# Recognition of a BLUF domain-containing protein by a minibinder

The target, a BLUF domain-containing protein from Motilimonas: MNLYRIVYASTLSESFNSQDIEHILASSRRNNKKQDVSGMLLFSHRYFLQCLEGSRDNINQTYQRILSDERHCRVTIVSYENVTQREFCAWSMGYVPESHLTRELLFKFSASATFDPYTLSNVSALALLKSLHGTVI

The starting binder, 89 residues long: NEEEEDEDETEEEREKRRAIKEILMKIWAFIKQTYERMEEAGGGVSEEEEELHEWVIAIYDKMFIALMRKDFDKAFRLHEELIERLAAQ

Backbone model:
């Protein structure tokens, strides 16, 4: 079975609150486990950057649910590719809180020290996510 | 499992969880409001204000993680630290 990875950015809806984070983590961890999907969710109080790995069918099915989720908008694919191995296999949905995005780290992978995933290249976005492996919750 | 929604927590633990969730919602709103104010100022805020903002975000994250781990006592302690720091401003 071929492995695929999708990386996407999105913007939190105006009504988004802390309970939405808890619900997203709980539901995505449950659903991803059932579908052998692994990944990470990196977020701020404004943006998501998310990575998912799994079969083509399961990734596309998961992405369709993501597109219809009203808790965010402006869903934008940063990359979608066939891969030879998982990078985030330890987690059904790893969580990286905003405070783990230090200014030094953000400056390393972007033109500024602010987190704006819409400005990251596909290469930089993946590299940022991989650098956070040890900080995942 | 129809009981999963309430979890197998005591009534006291459910009350603590509810209280922590309400606190987290207020802190989230405060962080958003502060961020919007700082954006309106064009990013020209004092170093002290930026440090406090970053520290509040870190406290929020630690409290959220404590809640996920069902460590309610730690979450309340962190909230007390937040209150004390903000009162000293």
């Amino acid at each position: 079975m071929n492995l695929y990875r999708i990386v996407y950015a999105s913007t939190l809806s105006e009504s988004f609150n802390s309970q939405d984070i808890e619900h997203i983590l709980a539901s995505s961890r449950r659903n991803n486990k059932k579908q052998d999907v692994s990944g990470m969710l990196l977020f701020s109080h404004r943006y998501f950057l998310q990575c998912l790995e799994g079969s083509r069918d399961n990734i596309n099915q998961t992405y369709q649910r993501i597109l219809s989720d009203e808790r965010h908008c402006r869903v934008t694919i940063v990359s979608y590719e066939n891969v030879t191995q998982r990078e985030f296999c330890a987690w059904s949905m790893g969580y990286v809180p905003e405070s783990h995005l230090t200014r030094e780290l953000l400056f390393k992978f972007s033109a500024s020290a602010t987190f704006d995933p819409y400005t990251l290249s596909n290469v930089s976005a993946l590299a940022l996510l991989k650098s956070l492996h040890g900080t995942v919750i | 499992n129809e009981e999963e929604e309430d979890e197998d927590e005591t009534e006291e633990e459910r009350e603590k969880r509810r209280a922590i969730k309400e606190i987290l919602m207020k802190i989230w709103a405060f962080i958003k409001q502060t961020y919007e104010r700082m954006e309106e100022a064009g990013g020209g805020v004092s170093e002290e204000e930026e440090e406090l903002h970053e520290w509040v975000i870190a406290i929020y994250d630690k409290m959220f993680i404590a809640l996920m781990r069902k460590d309610f006592d730690k979450a309340f302690r962190l909230h007390e630290e937040l209150i004390e720091r903000l009162a000293a401003q």

The target site combines helical residues (S18, Q19, I21, E22, L25, E98, S99, R103), strand residues (L12, F43, Y95) and loops bearing F16, H45, P97 and I137, among others. Two binder helices face it. All structures and binding effects here are computed, not measured. Each step mutates the template, the best design so far.

## 1. L24M and I65V

This pair is predicted to destabilize the complex. On helix 1, methionine only grazes target S18, as leucine does. On helix 2, the shorter valine largely gives up isoleucine's packing against target I137. Binder M25 also loses its backbone hydrogen bond to S18, and either loss could matter. The template stays.

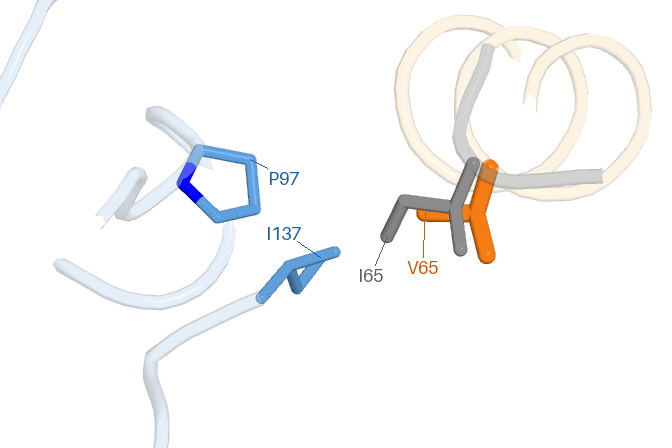
I65V beside target P97 and I137, with the old side chain gray, the new one orange and target residues blue. These views use one predicted model apiece and draw its polar contacts as dashes; a bond that most other predictions lack is treated as absent in the text.

## 2. W28T and K32Y

These helix 1 mutations are expected to hurt badly, and are dropped. The variant has no reliable pose. In the template, W28 lies against target L12, F16, N17, I21, F43 and H45, while K32 hydrogen-bonds to the E14 backbone. Threonine is probably too small for so broad a surface, though K32Y may contribute.

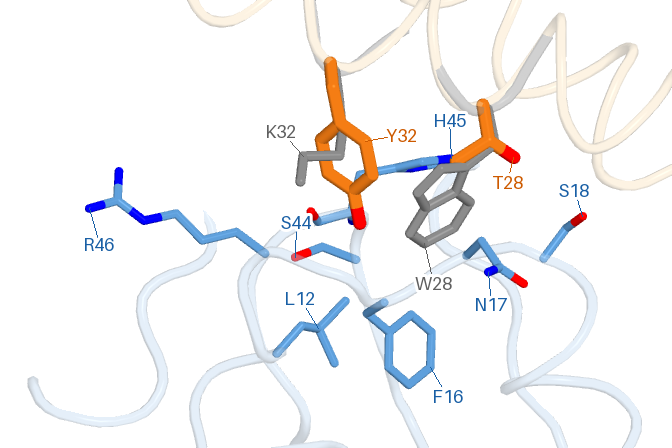
W28T and K32Y laid onto the template's pose, near target L12, F16, N17 and H45.

## 3. Y60H and D61L

Strong destabilization is predicted, with no dependable binding mode, so the template stands. On helix 2, Y60 rests against target S18. D61 packs against target P97 and S99 and hydrogen-bonds to both the backbone and side chain of S99. Leucine cannot make those bonds, a plausible cause.

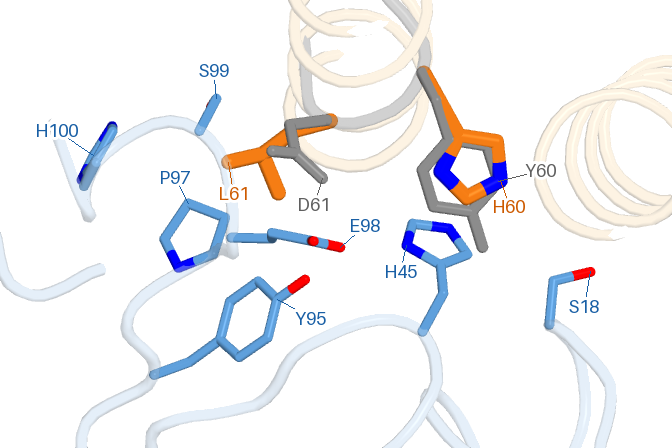
Y60H and D61L laid onto the template's pose, near target S18, P97 and S99.

## 4. R17N and K32A

The pair is expected to hurt and is set aside. R17, on helix 1, only brushes target E22, and asparagine makes no lasting contact. Alanine removes K32's hydrogen bond to the target E14 backbone. Losing two positive charges near these glutamates may also cost some attraction.

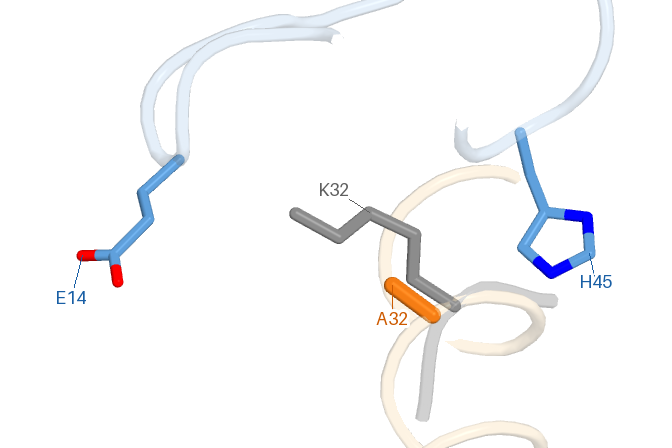
K32A near target E14 and H45.

## 5. L24Y and I31V

Together these are predicted to destabilize the complex severely, and neither is kept. No pose can be trusted. Binder L24 hardly reaches target S18, while I31, also on helix 1, packs against target H45. Tyrosine may crowd the interface or valine may weaken that packing, but the original contacts do not explain so large an effect.

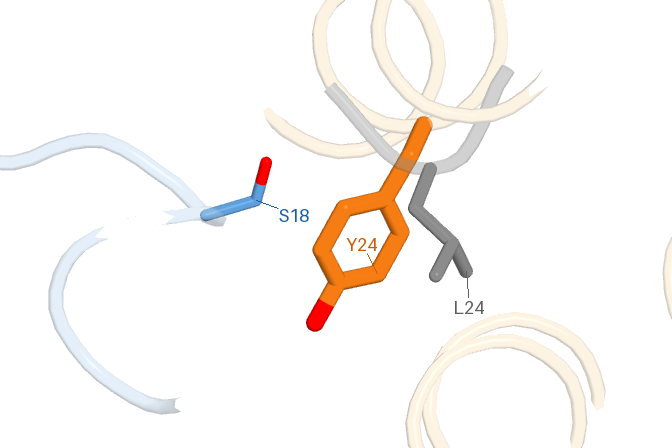
L24Y beside target S18.

## 6. L24Q and A58Q

This combination is expected to hurt. Q24 skims target S18 and E22, Q58 on helix 2 packs against target S99, and binder W28 gains contact with S18. However, binder M25 again loses its backbone hydrogen bond to S18, which the added packing may fail to repay. The template is unchanged.

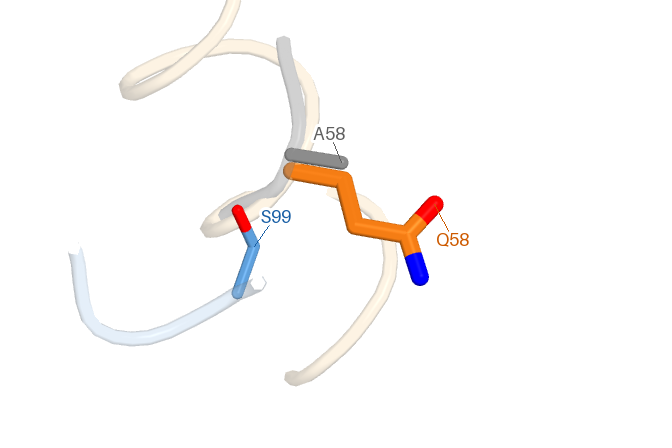
A58Q beside target S99.

## 7. E54D and D61S

The predicted result is a much less stable complex, and both mutations are discarded. The binder's placement becomes uncertain. E54, on helix 2, has only marginal contact with target R103, so suspicion falls on D61S. Serine can hydrogen-bond, but is shorter than aspartate and lacks the carboxylate that engages target S99.

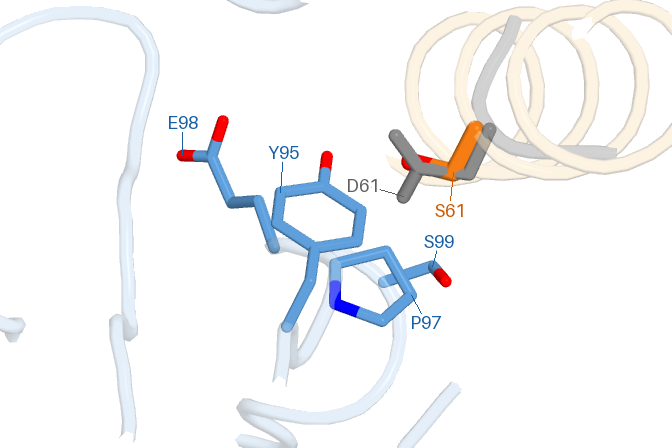
D61S near target Y95, P97, E98 and S99.

## 8. I31E and D61N

These mutations are expected to hurt greatly and are not retained. Again no reliable pose emerges. Glutamate puts a charge where I31 packs against target H45. Asparagine keeps aspartate's shape but turns one acceptor oxygen into a donor group, which may disrupt the bonds to target S99.

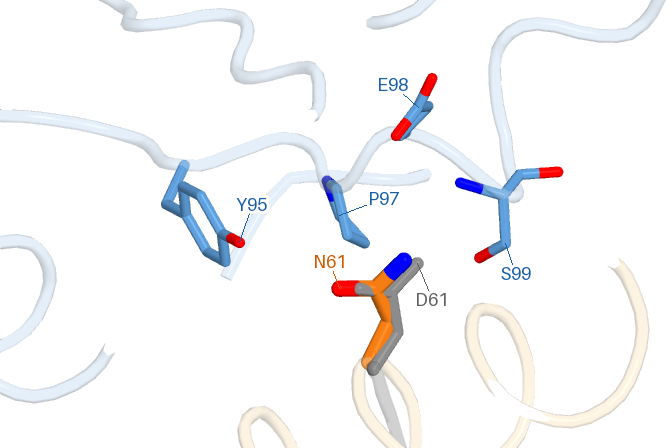
D61N near target Y95, P97, E98 and S99.

## 9. Y60A and F64I

The pair is predicted to destabilize the complex, so the template remains. Alanine gives up Y60's contact with target S18. F64, on helix 2, spans target I21, E22, L25 and Y95, whereas isoleucine reaches only I21. Helix 1 gains contacts, including a salt bridge from R17 to target E22, but these apparently cannot replace the packing of two aromatic rings.

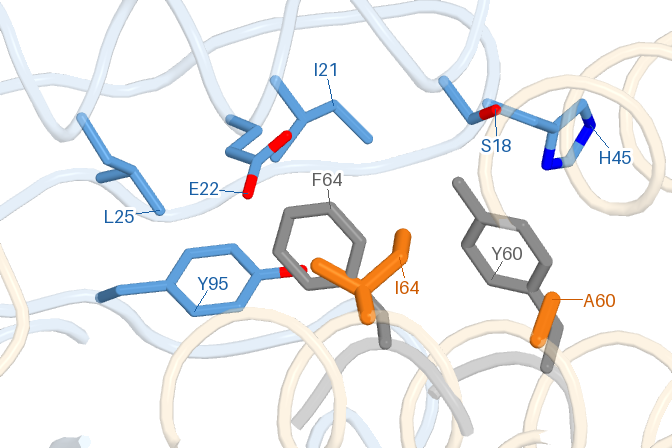
Y60A and F64I near target S18, I21, E22, L25 and Y95.

## 10. R17E and I31R

Predicted stability is about the same, and the template is kept. R31 trades packing against target H45 for a salt bridge with target E98. Meanwhile, E17 places a negative charge near target E22, and binder W28 loses contact with H45. The gain and losses may cancel.

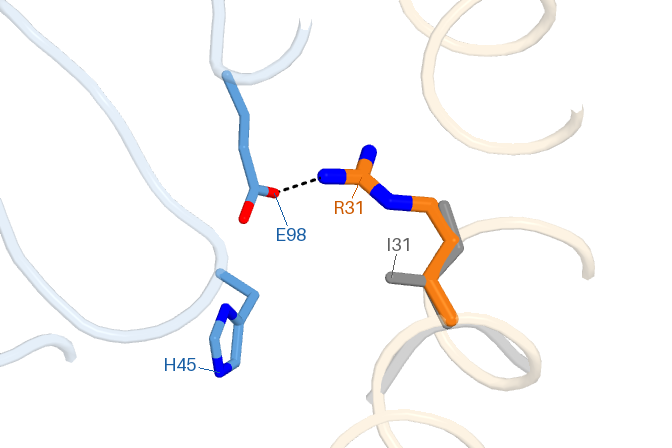
I31R near target H45 and E98.

## 11. W28S and D61L

Heavy destabilization is predicted, and the variant is abandoned. It has no credible pose. Serine removes the large ring that covers the target around F16 and F43, while leucine removes the hydrogen bonds to target S99. Each helix thus loses a major contact, and their shares cannot be separated.

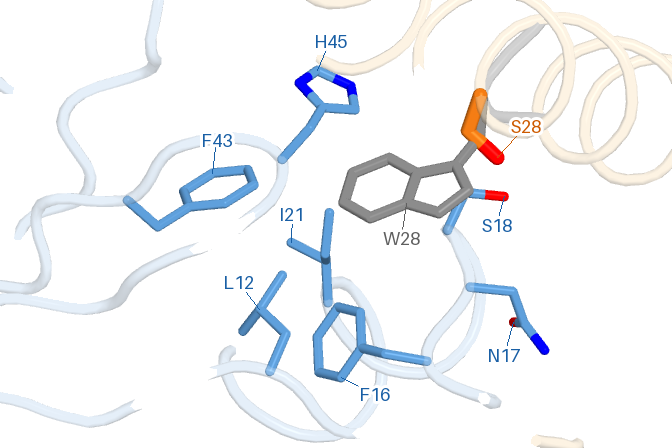
W28S laid onto the template's pose, near target L12, F16, I21, F43 and H45.

## 12. D61A and L67A

These helix 2 mutations are expected to hurt severely, leaving the template in place. The pose is again unresolved. L67 scarcely meets target E22, although it may support the binder's fold. Alanine at 61 cannot bond to target S99 through its side chain. Every replacement of D61 accompanies a large predicted loss, which implicates the aspartate even though it is never mutated alone.

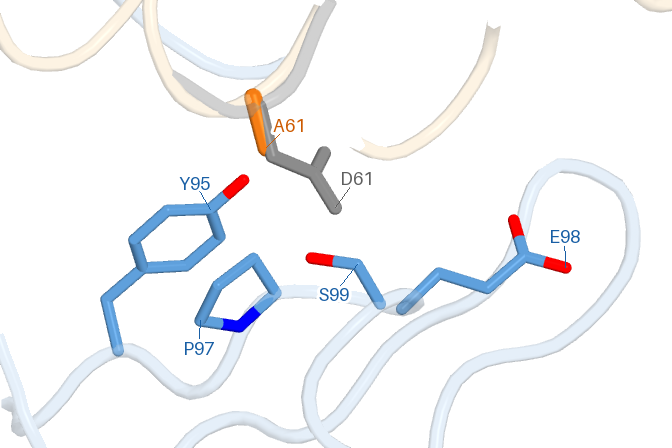
D61A laid onto the template's pose, near target P97, E98 and S99.

## 13. F64L and R69L

This pair is predicted to destabilize the complex sharply and is dropped. L64 keeps target I21 and Y95 but loses E22 and L25. Farther along helix 2, L69 loses arginine's faint contact with target I137. Reduced packing is a likely factor, yet the contacts do not explain why this variant fares worse than the one carrying F64I.

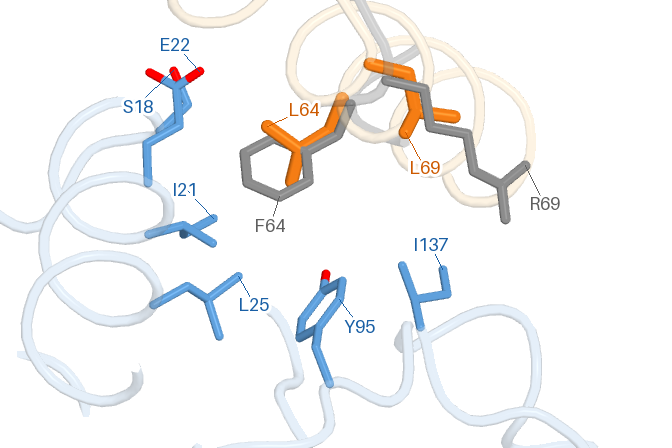
F64L and R69L near target I21, E22, L25, Y95 and I137.

## 14. K21R and K32R

The two mutations are predicted to stabilize the complex, and both enter the template. On helix 1, R21 preserves the salt bridge with target E22 and adds packing against Q19 and E22. R32 exchanges the bond to the target E14 backbone for bonds to the S13 and H45 backbones, and packs against H45. Arginine's broad guanidinium group offers more hydrogen-bond donors than lysine's amine, which may suit these loops. Either mutation could carry the gain.

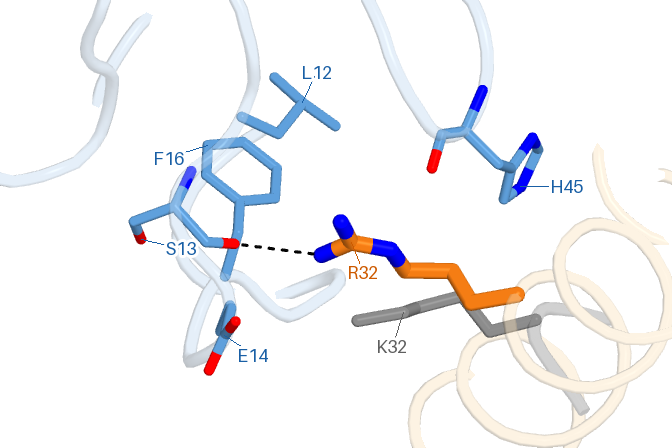
K32R near target S13, E14, F16 and H45.

## 15. R21F and A58G

Relative to the new template, this pair is expected to hurt, and it is not adopted. F21 packs against target S18, Q19 and E22 but cannot form the salt bridge. G58 stays marginal to target S99 and may loosen helix 2. Binder Y60 gains a hydrogen bond to S18 as M25 loses one, and binder M68 shifts from target Y95 to L25. The lost charge pair is a plausible cause.

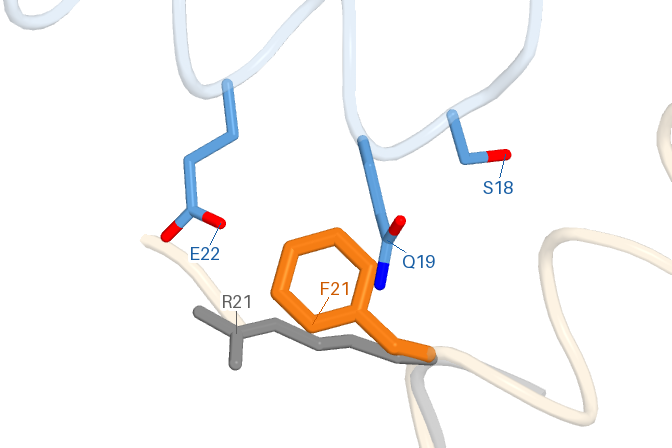
R21F near target S18, Q19 and E22.

## 16. I31E and F64M

A less stable complex is predicted, so the template holds. E31 only grazes target H45, and M64 retains just I21 from phenylalanine's contacts. Like isoleucine and leucine, methionine seems unable to cover the patch as a flat ring does. A pose survives with E31 here, hinting that D61N is the more disruptive mutation in step 8, although the templates differ.

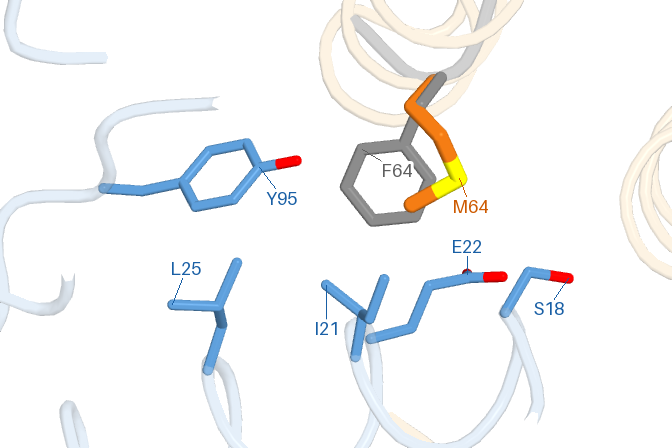
F64M near target I21, E22, L25 and Y95.

## 17. W28F and S46T

These mutations are expected to help, and both join the template. F28 gives up target L12 and the hydrogen bond to the F16 backbone. It keeps packing against F16, N17, F43 and H45 and adds S18 and I21, so the smaller ring may fit better. Binder position 46 lies in a loop and has no persistent target contact as either residue, though an indirect effect remains possible.

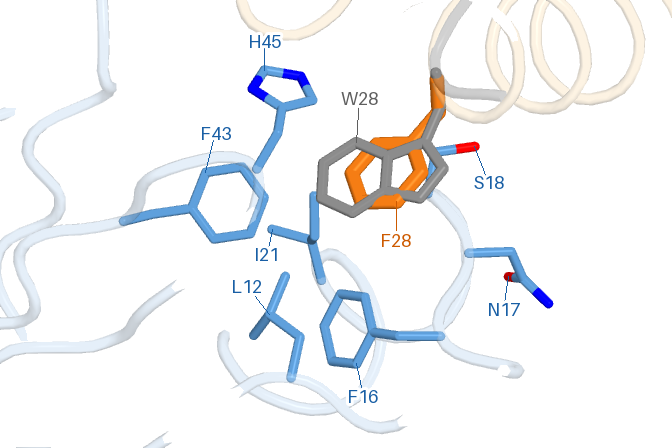
W28F near target L12, F16, S18, I21, F43 and H45.

## The resulting design

The best design carries K21R, W28F, K32R and S46T: NEEEEDEDETEEEREKRRAIREILMKIFAFIRQTYERMEEAGGGVTEEEEELHEWVIAIYDKMFIALMRKDFDKAFRLHEELIERLAAQ

It is predicted to form a much more stable complex than the starting binder, with a confidently modelled interface. Unmutated binder residues also contribute: Y35 packs against target H45, R46 and E98 and hydrogen-bonds to E98, while E39 forms a salt bridge with target R46.

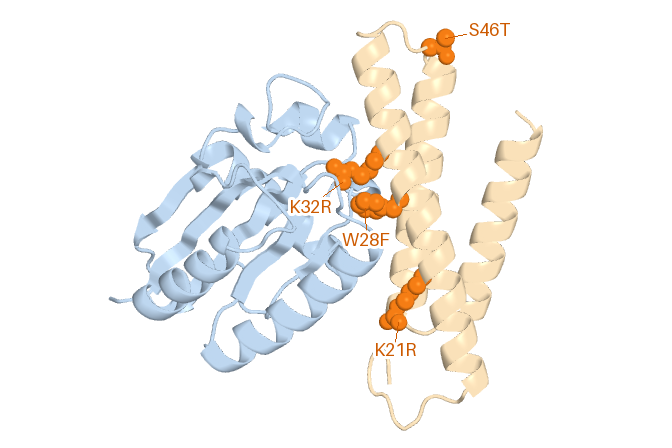
The final complex, with the target pale blue, the binder pale orange and side chains that differ from the start as orange spheres.

## What this target wants

The predictions favor two aromatic anchors on the binder: one at 28, preferably phenylalanine, against target F16, I21, F43 and H45, and phenylalanine at 64 against target I21, L25 and Y95. They also favor aspartate at 61, bonded to target S99, and arginines at 21 and 32, which reach target E22 and the S13 and H45 backbones respectively. Binder M25, I31, Y60 and I65 supply supporting contacts, though arginine at 31 appears tolerable.

The changes to avoid, on these predictions, are small polar residues at 28, nonaromatic residues at 64, any of the tested replacements for D61, and loss of positive charge at 21 or 32. Replacing L24 brings no predicted benefit. Because the mutations all come in pairs, each single-position preference remains an inference.